Mutating a minibinder against an AraC-type DNA-binding protein

The surface our binder covered was a mostly helical face of an AraC-type DNA-binding protein from Methylobacterium, lined with leucines and aromatic side chains and dotted with charges. The binder was a helical chain of 70 residues. Nothing here was measured: every structure and every outcome came from computational prediction.

The target sequence: MALDQLAVELRQGAPGGALMAYHLAQIMLLQVLRLWLASERPAGWLGALADPRLTRALGALHAEPARRWSLAELAGRAGMSRTTFADRFRAVVGQPPLAYLAGWRMQLAADRLRRSNEGVADIAYAVGYESETAFRTAFRRRMRCTPMQYRRRMAALLLHRTLR

The starting binder: SEEDREFKKRVYTLGSLLFYAIQLVKAAKEYAEAVENGESEEEIQRLKAEVEEIAAIAKEYAEVIEELKQ

A model of the two together, with the target as the first chain:
Amino acid sequence: MALDQLAVELRQGAPGGALMAYHLAQIMLLQVLRLWLASERPAGWLGALADPRLTRALGALHAEPARRWSLAELAGRAGMSRTTFADRFRAVVGQPPLAYLAGWRMQLAADRLRRSNEGVADIAYAVGYESETAFRTAFRRRMRCTPMQYRRRMAALLLHRTLR
Amino acid sequence: SEEDREFKKRVYTLGSLLFYAIQLVKAAKEYAEAVENGESEEEIQRLKAEVEEIAAIAKEYAEVIEELKQ
Repeated sequence: MALDQLAVELRQGAPGGALMAYHLAQIMLLQVLRLWLASERPAGWLGALADPRLTRALGALHAEPARRWSLAELAGRAGMSRTTFADRFRAVVGQPPLAYLAGWRMQLAADRLRRSNEGVADIAYAVGYESETAFRTAFRRRMRCTPMQYRRRMAALLLHRTLR
Repeated sequence: SEEDREFKKRVYTLGSLLFYAIQLVKAAKEYAEAVENGESEEEIQRLKAEVEEIAAIAKEYAEVIEELKQ
């Protein structure tokens, strides 16, 4: 998959590597589109790709996960009414916009737990929670373990893969 | 139903992979342009790190997709 070659290019730092990474990213996007075309319900998210307004709202959500987004603000970014945006987002993405944001925040938190030694409180604030307690509750509900248990589990899995 | 839950998981995973693929193209383009334009070494390294982070996330979703095919 082009993604593996992209990682090699970034690691090597060879001349022209940045341009190669860009072209490999484009190939990777095409490979992902082919996976979606093979899915049982490709029409839904193909409509989102053809609708730059939904793409703008998704981009905003992912770029500013800590922002206190409202449905009205996201709809505004998409240039849609609140009702139209909510219906279209759910039809294409498969869940309501603010539920998607919650999942995205948890995914970002999980990624940070795996890739850094940041404290749990710092991660909670970085992904948009007002308190560590609220973050821990949401994380435990979604991930079925505490943030620190998750970190230890992922570290153990990585060590297992790098050792015999 | 179990079938509906599994279908929603596949759609979410594929949707997330698509989103990160789009972000990867955007980040890699900015990185390549920064190198071409001779921006500061600090900015170039920041952009490179962003590409690396997005690629790693995309790889995780791609691996989930492979597991779901089983």

Each mutant was built on the best design so far, which I'll call the reference, and compared with it. Labels such as Y100 always mean target residues; binder residues go by position.

We began with F to N at position 19, in the binder's second helix, where the phenylalanine rested on target H62. This was predicted to render the binder less potent at binding, so the start remained the reference. The asparagine touched W104 instead, and was probably too small to replace a ring.

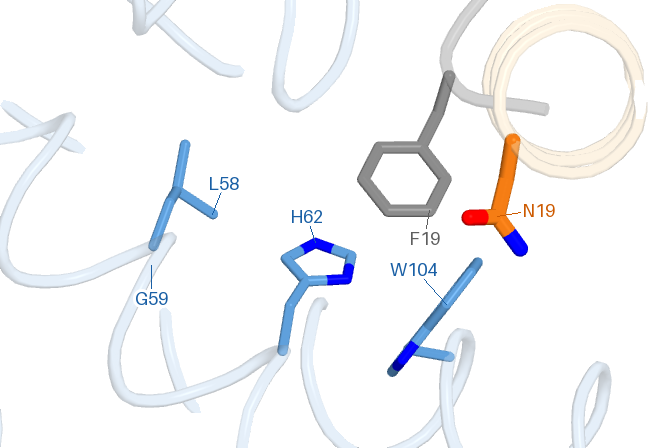
F to N at position 19 near target H62 and W104, with the old side chain gray, the new one orange and target residues blue. These views use one predicted model apiece and draw its polar contacts as dashes; only those that persist from model to model count as bonds in the text.

Next came F to H at position 19, replacing that same ring on H62. The mutation boosted predicted affinity, and this mutant became the reference. Histidine lay against H62, P65 and W104 and hydrogen-bonded to the backbone of H62. It likely helped by keeping a flat ring while adding a polar anchor.

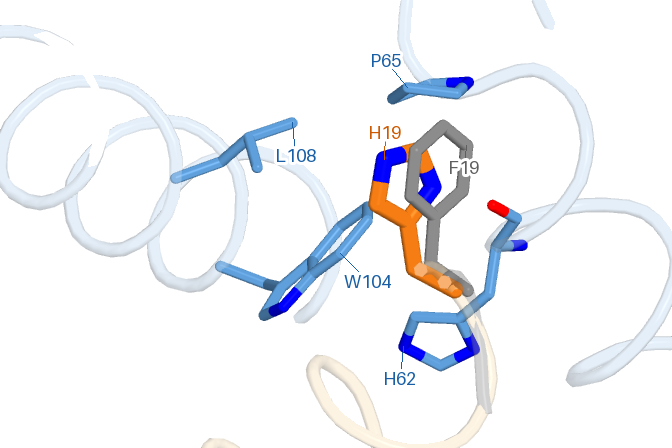
F to H at position 19 with target H62, P65 and W104, the old binder laid onto the new pose.

Then we had V to F at position 11, in the first helix, where valine leaned on target Y100. The model suggested a binder less potent than the reference. The phenylalanine met W36 and V93 instead, while position 14 lost W45, so its bulk may have disturbed the neighboring fit.

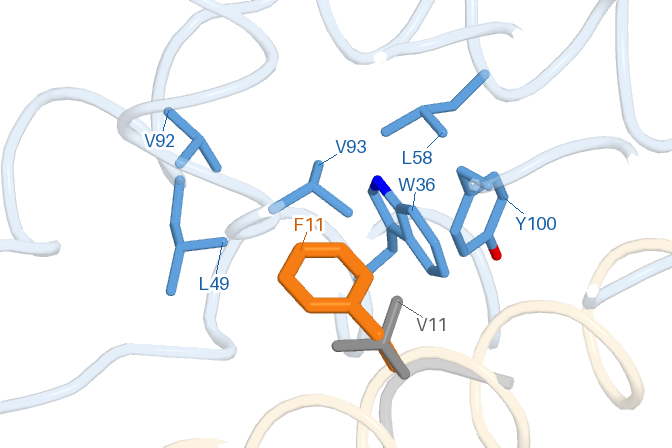
V to F at position 11 among target W36, V93 and Y100.

The next mutant combined A to S at position 21, I to L at position 22 and V to T at position 25. The alanine had touched target M28, L29 and V32, the isoleucine A63, and the valine A25, Q26 and L29. Binding was expected to decrease. Leucine added L29, but serine kept only L29, and threonine traded its packing for a hydrogen bond to the backbone of A25. Hydroxyls plausibly suited this greasy stretch poorly, though no mutation was isolated.

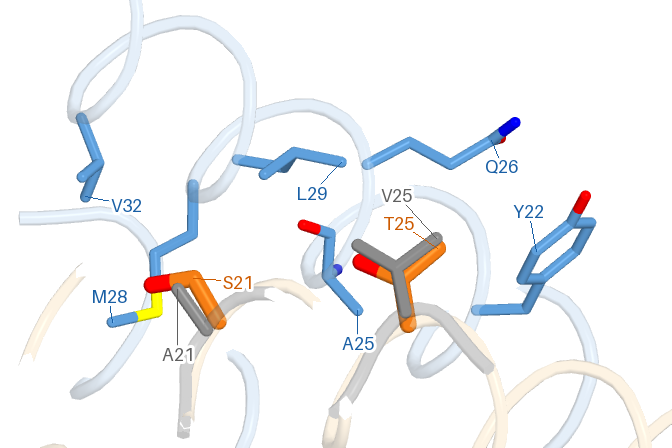
V to T at position 25 and A to S at position 21, facing target A25, Q26, M28, L29 and V32.

We then paired G to E at position 15 with L to Y at position 17. The glycine had grazed target W36, H62, Y100 and W104, and the leucine sat on V32. The pair rendered the binder far less potent in the prediction. Glutamate met W36 and tyrosine spread over M28, V32 and L35, but the binder shifted and its first helix lost V93, W45 and Y100. Two larger side chains may have been more than that pose could hold.

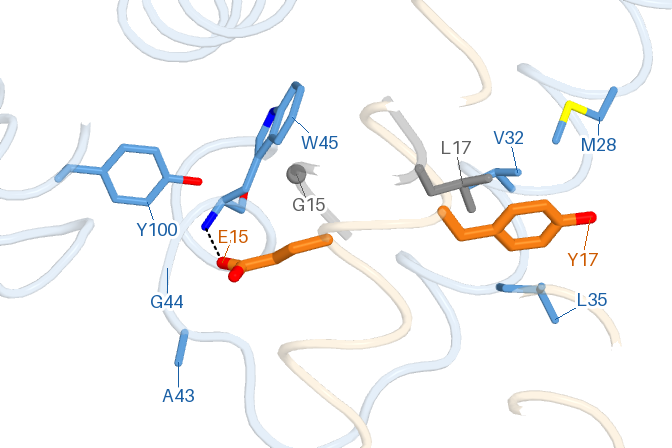
L to Y at position 17 and G to E at position 15, with target M28, V32, L35, W45 and Y100.

G to E at position 15 then came alone, replacing the glycine that skimmed those target rings. It compromised computed affinity, though less severely. Glutamate pressed on W36 and W104, and the same first-helix contacts vanished. In this reference, a charge between tryptophans was apparently unwelcome, and the tyrosine had probably deepened the previous loss.

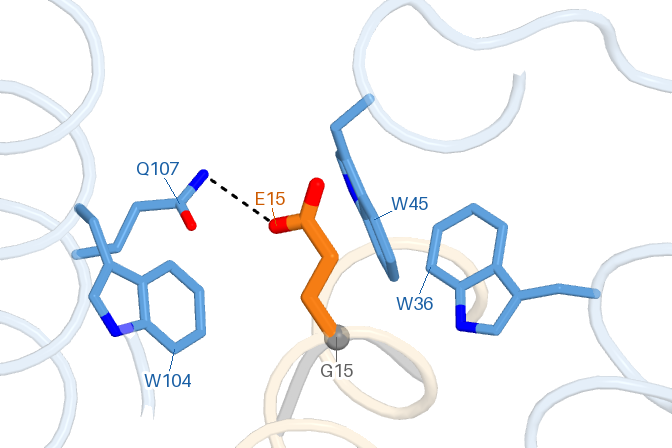
G to E at position 15 beside target W36 and W104, the old binder laid onto the new pose.

A to Y at position 21 replaced the small side chain nestled against target M28, L29 and V32. The model pointed to much weaker binding than the reference. Tyrosine kept all three and reached L3, but position 58 lost L3 and position 14 lost L35. I'd infer that the ring wedged apart closely fitted helices.

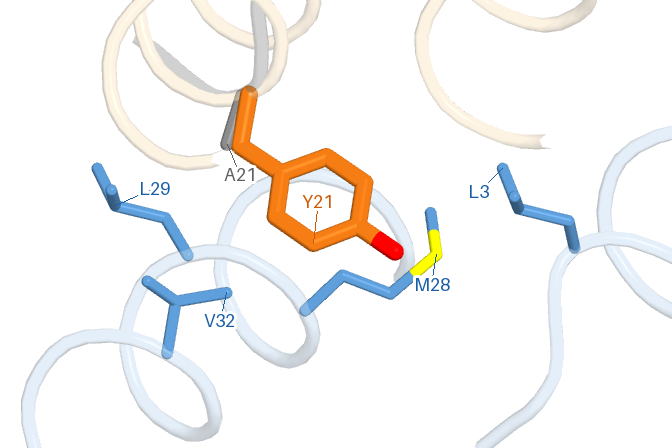
A to Y at position 21 with target L3, M28, L29 and V32.

Next were L to F at position 14, A to F at position 55 and L to Y at position 68. Position 14 had covered target L35, W36 and W45; in the third helix, position 55 had brushed L3 and L6, and position 68 had no lasting partner. Binding was expected to fall. Each ring found something new: L46 for position 14, a patch including A7 and L10 for 55, and W45 for 68. Yet position 21 lost M28 and V32, so the combined bulk perhaps loosened the center.

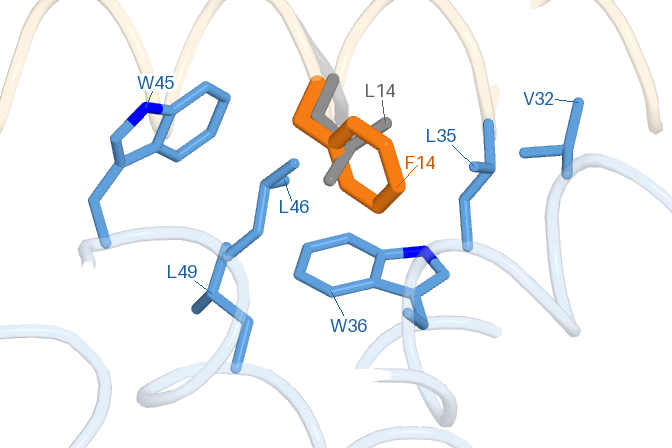
L to F at position 14 amid target L35, W36, W45 and L46.

G to E at position 15 returned, alongside I to M at position 65. The glycine lay lightly by the target's aromatic cluster, and the isoleucine just reached L35 and W45. Together they were predicted to make the binder far less potent. Neither new side chain held a steady contact, the binder moved, and the first helix again lost its partners. Why adding methionine made matters worse was unclear from the contacts.

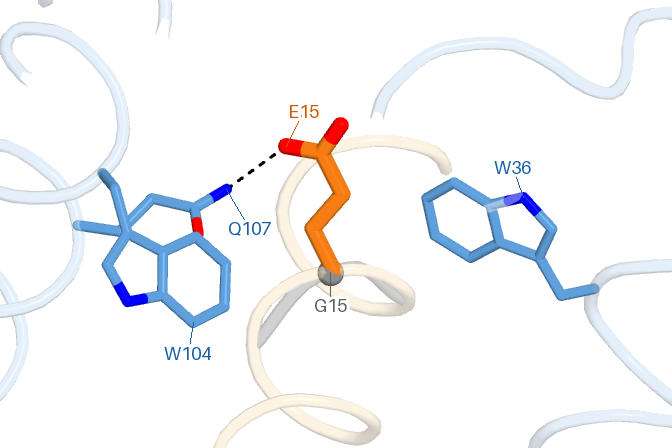
G to E at position 15 near target W36, W104 and Q107, the old binder laid onto the new pose.

Then came L to P at position 14, H to F at position 19 and I to V at position 54. The leucine had covered target L35, W36 and W45, the histidine had held H62, P65 and W104, and the isoleucine had no steady contact. These mutations boosted modelled affinity, and all three entered the reference. The binder took a new pose. Proline only skimmed W36 and S39, and valine R115, but phenylalanine now lay across W104, Q107, L108 and D111. The phenylalanine at position 7 left V93 for Y150, R153 and M154. That repacking probably explained the gain, though no single mutation could claim it.

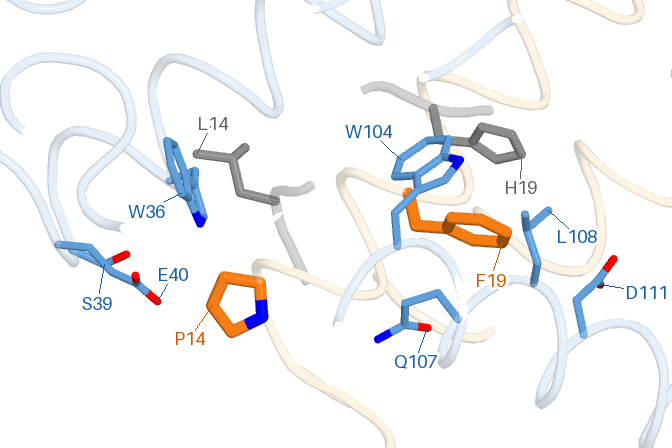
H to F at position 19 and L to P at position 14, with target W36, S39, W104, Q107, L108 and D111.

On that background we tried F to Y at position 19, L to Y at position 24 and V to S at position 54. These had, respectively, occupied the target's W104 patch, packed against L6 and A25, and grazed R115. The model suggested a far less potent binder. Position 19 added a hydrogen bond to D111, position 24 added L3 and M28, and serine still grazed R115. However, position 21 lost M28 and position 50 lost its salt bridge to R115, hinting at crowding.

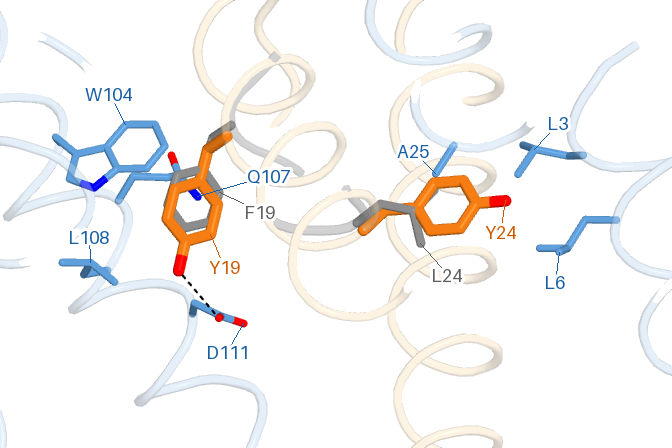
F to Y at position 19 and L to Y at position 24, with target L3, L6, A25, W104 and D111.

Another mutant carried L to F at position 17, F to M at position 19 and Y to M at position 31, whose old side chains touched target V32, the W104 patch and A18, respectively. Binding was expected to drop sharply. Position 17 gained L35 and position 31 gained L10, but methionine at 19 touched just H62 and W104, giving up Q107, L108 and D111. Losing that ring was one plausible cause.

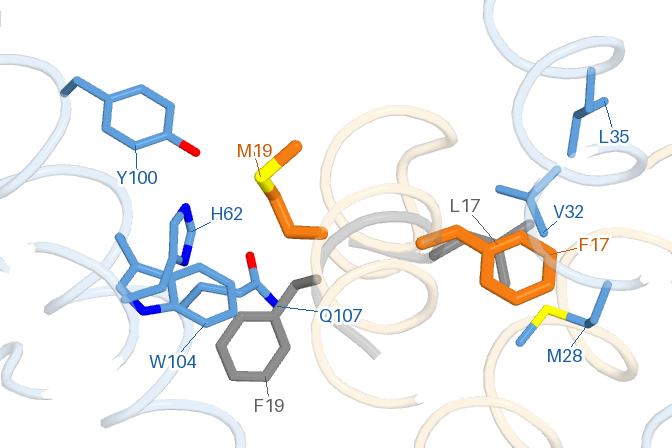
F to M at position 19 and L to F at position 17, near target V32, L35, H62 and W104.

We moved to F to L at position 7, Y to E at position 20 and V to A at position 35. The phenylalanine had lain on target Y150, R153, M154 and L157, the tyrosine had hydrogen-bonded to D111, and the valine had touched A18. This set rendered the binder far less potent in the model. Leucine lost L157, alanine scarcely reached A18, and glutamate put a negative charge beside the negative D111. Repulsion and thinner packing may both have contributed.

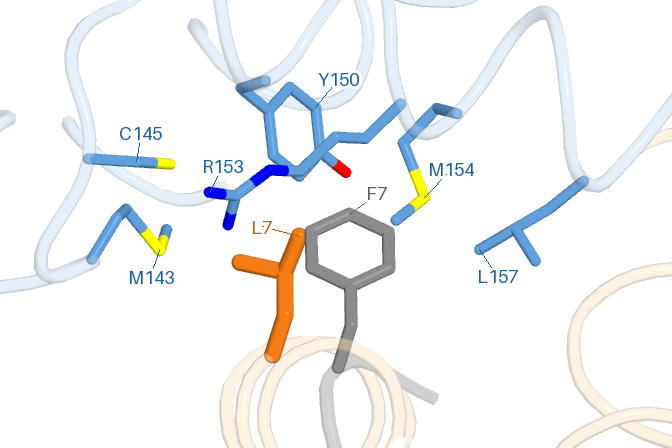
F to L at position 7 against target Y150, R153, M154 and L157.

G to I at position 15 came with V to N at position 25. The glycine now only brushed target W36, while the valine covered A25, Q26 and L29. The pair compromised predicted affinity. Asparagine hydrogen-bonded to the backbone of A25 but lost L29, and isoleucine engaged W36, W45, H62 and W104. The binder shifted, with position 7 returning to V93, which likely undid the earlier repacking.

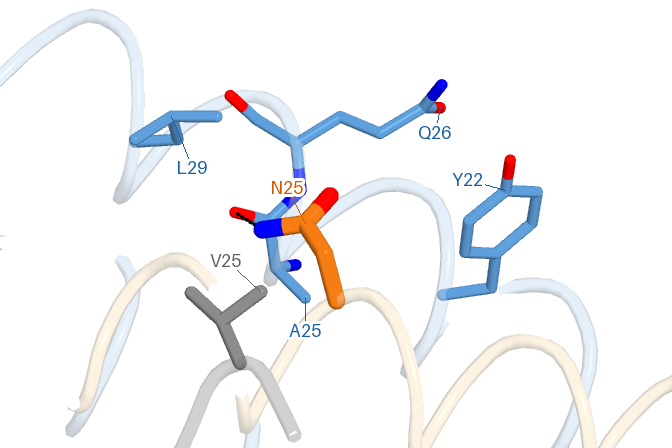
V to N at position 25 with target A25, Q26 and L29.

Next came E to D at position 2, which had no regular target contact, with G to E at position 15, the glycine near W36. The model indicated a more potent binder than the reference, and both mutations were kept. Aspartate made no steady contact and glutamate only grazed L37 and Q107, while positions 17, 18 and 60 gained W36, L37 and R161, respectively. The new pose perhaps gave glutamate room it had lacked before, although the two mutations were not separated here.

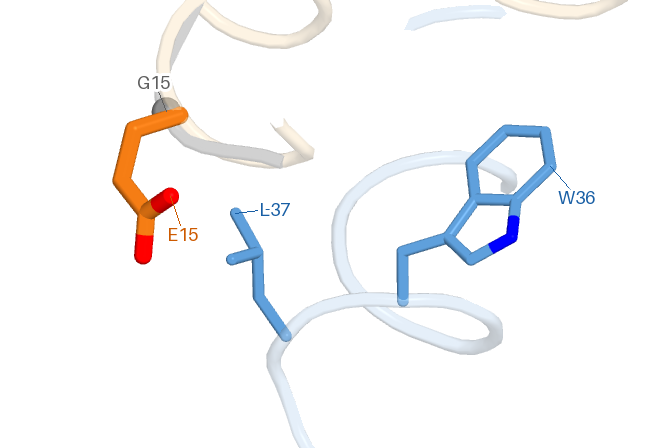
G to E at position 15 near target W36 and L37.

We then took I to R at position 57 and E to L at position 60. The isoleucine had rested on target R114 and R115; the glutamate had formed a salt bridge with R114 and touched R161. Binding was expected to decrease. Arginine brought a positive charge next to R114, and leucine kept R161 but lost the bridge. Both seemed poor matches for this basic patch.

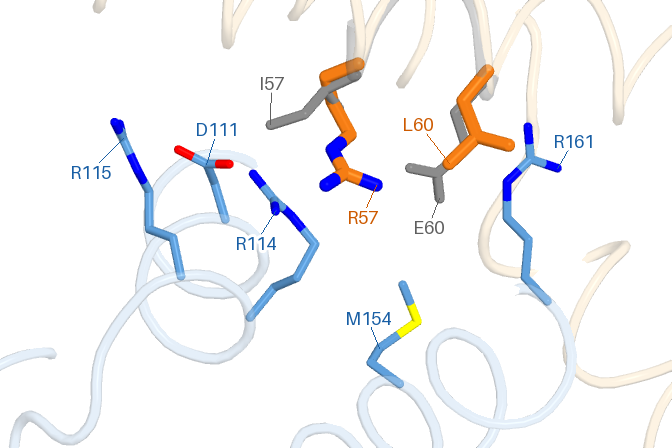
I to R at position 57 and E to L at position 60, facing target R114, R115 and R161.

Y to P at position 20 removed the tyrosine that packed against and hydrogen-bonded to target D111. This alone was predicted to leave the binder far less potent. Proline made no steady contact, and position 16 lost its hydrogen bond to Q107. Besides abandoning D111, a proline this far into the helix probably distorted it.

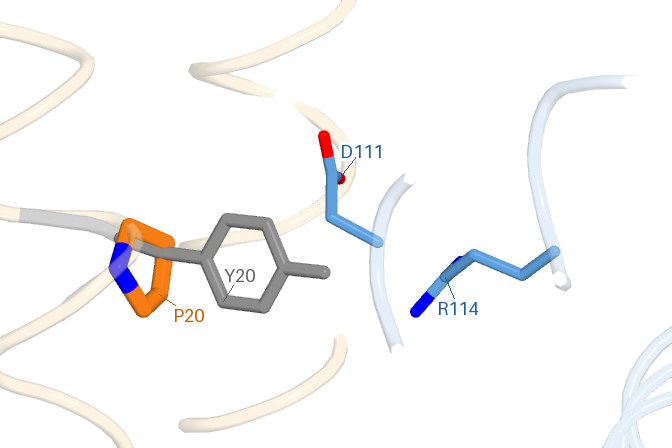
Y to P at position 20 beside target D111 and R114.

Then came D to E at position 4, L to M at position 17 and E to I at position 66. The aspartate had grazed target R153, the leucine had covered V32 and W36, and the glutamate had brushed W36. The mutations roughly spared computed affinity, and the reference stood. Position 4 picked up L157, methionine exchanged W36 for M28, and isoleucine still only brushed W36. Position 3 lost a backbone hydrogen bond to R153, so small gains and losses may have cancelled.

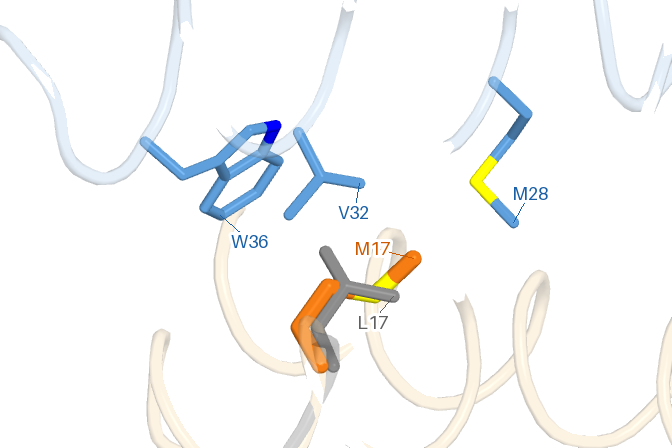
L to M at position 17 with target M28, V32 and W36.

The best design overall was thus the reference holding D at position 2, P at 14, E at 15 and V at 54, with F restored at 19. It was predicted to bind far better than the start, with a confidently modelled interface.

Its sequence: SDEDREFKKRVYTPESLLFYAIQLVKAAKEYAEAVENGESEEEIQRLKAEVEEVAAIAKEYAEVIEELKQ

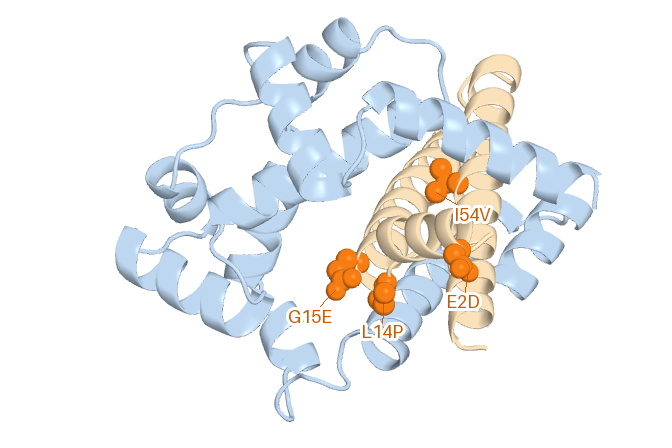
The whole final complex, with the target pale blue, the binder pale orange and side chains that differ from the start as orange spheres.

So what did this target want? The predictions favored a second helix with compact hydrophobic side chains along target M28, L29, V32 and their neighbors: leucines at positions 17, 18 and 24, alanine at 21 and valine at 25. They favored phenylalanine at 19 across W104 and L108, tyrosine at 20 for D111, and phenylalanine at 7 against Y150 and M154. On the third helix, isoleucine at 57 and glutamates at 50, 53, 60, 63 and 67 faced target R114, R115 and R161.

They disfavored bulk at position 21 and proline at 20 and, with less certainty because those mutations came in groups, polar side chains at 25 and like charges beside D111 or R114. Extra contacts alone were no guarantee, and the preferences at positions 15 and 19 appeared to depend on how the whole binder sat.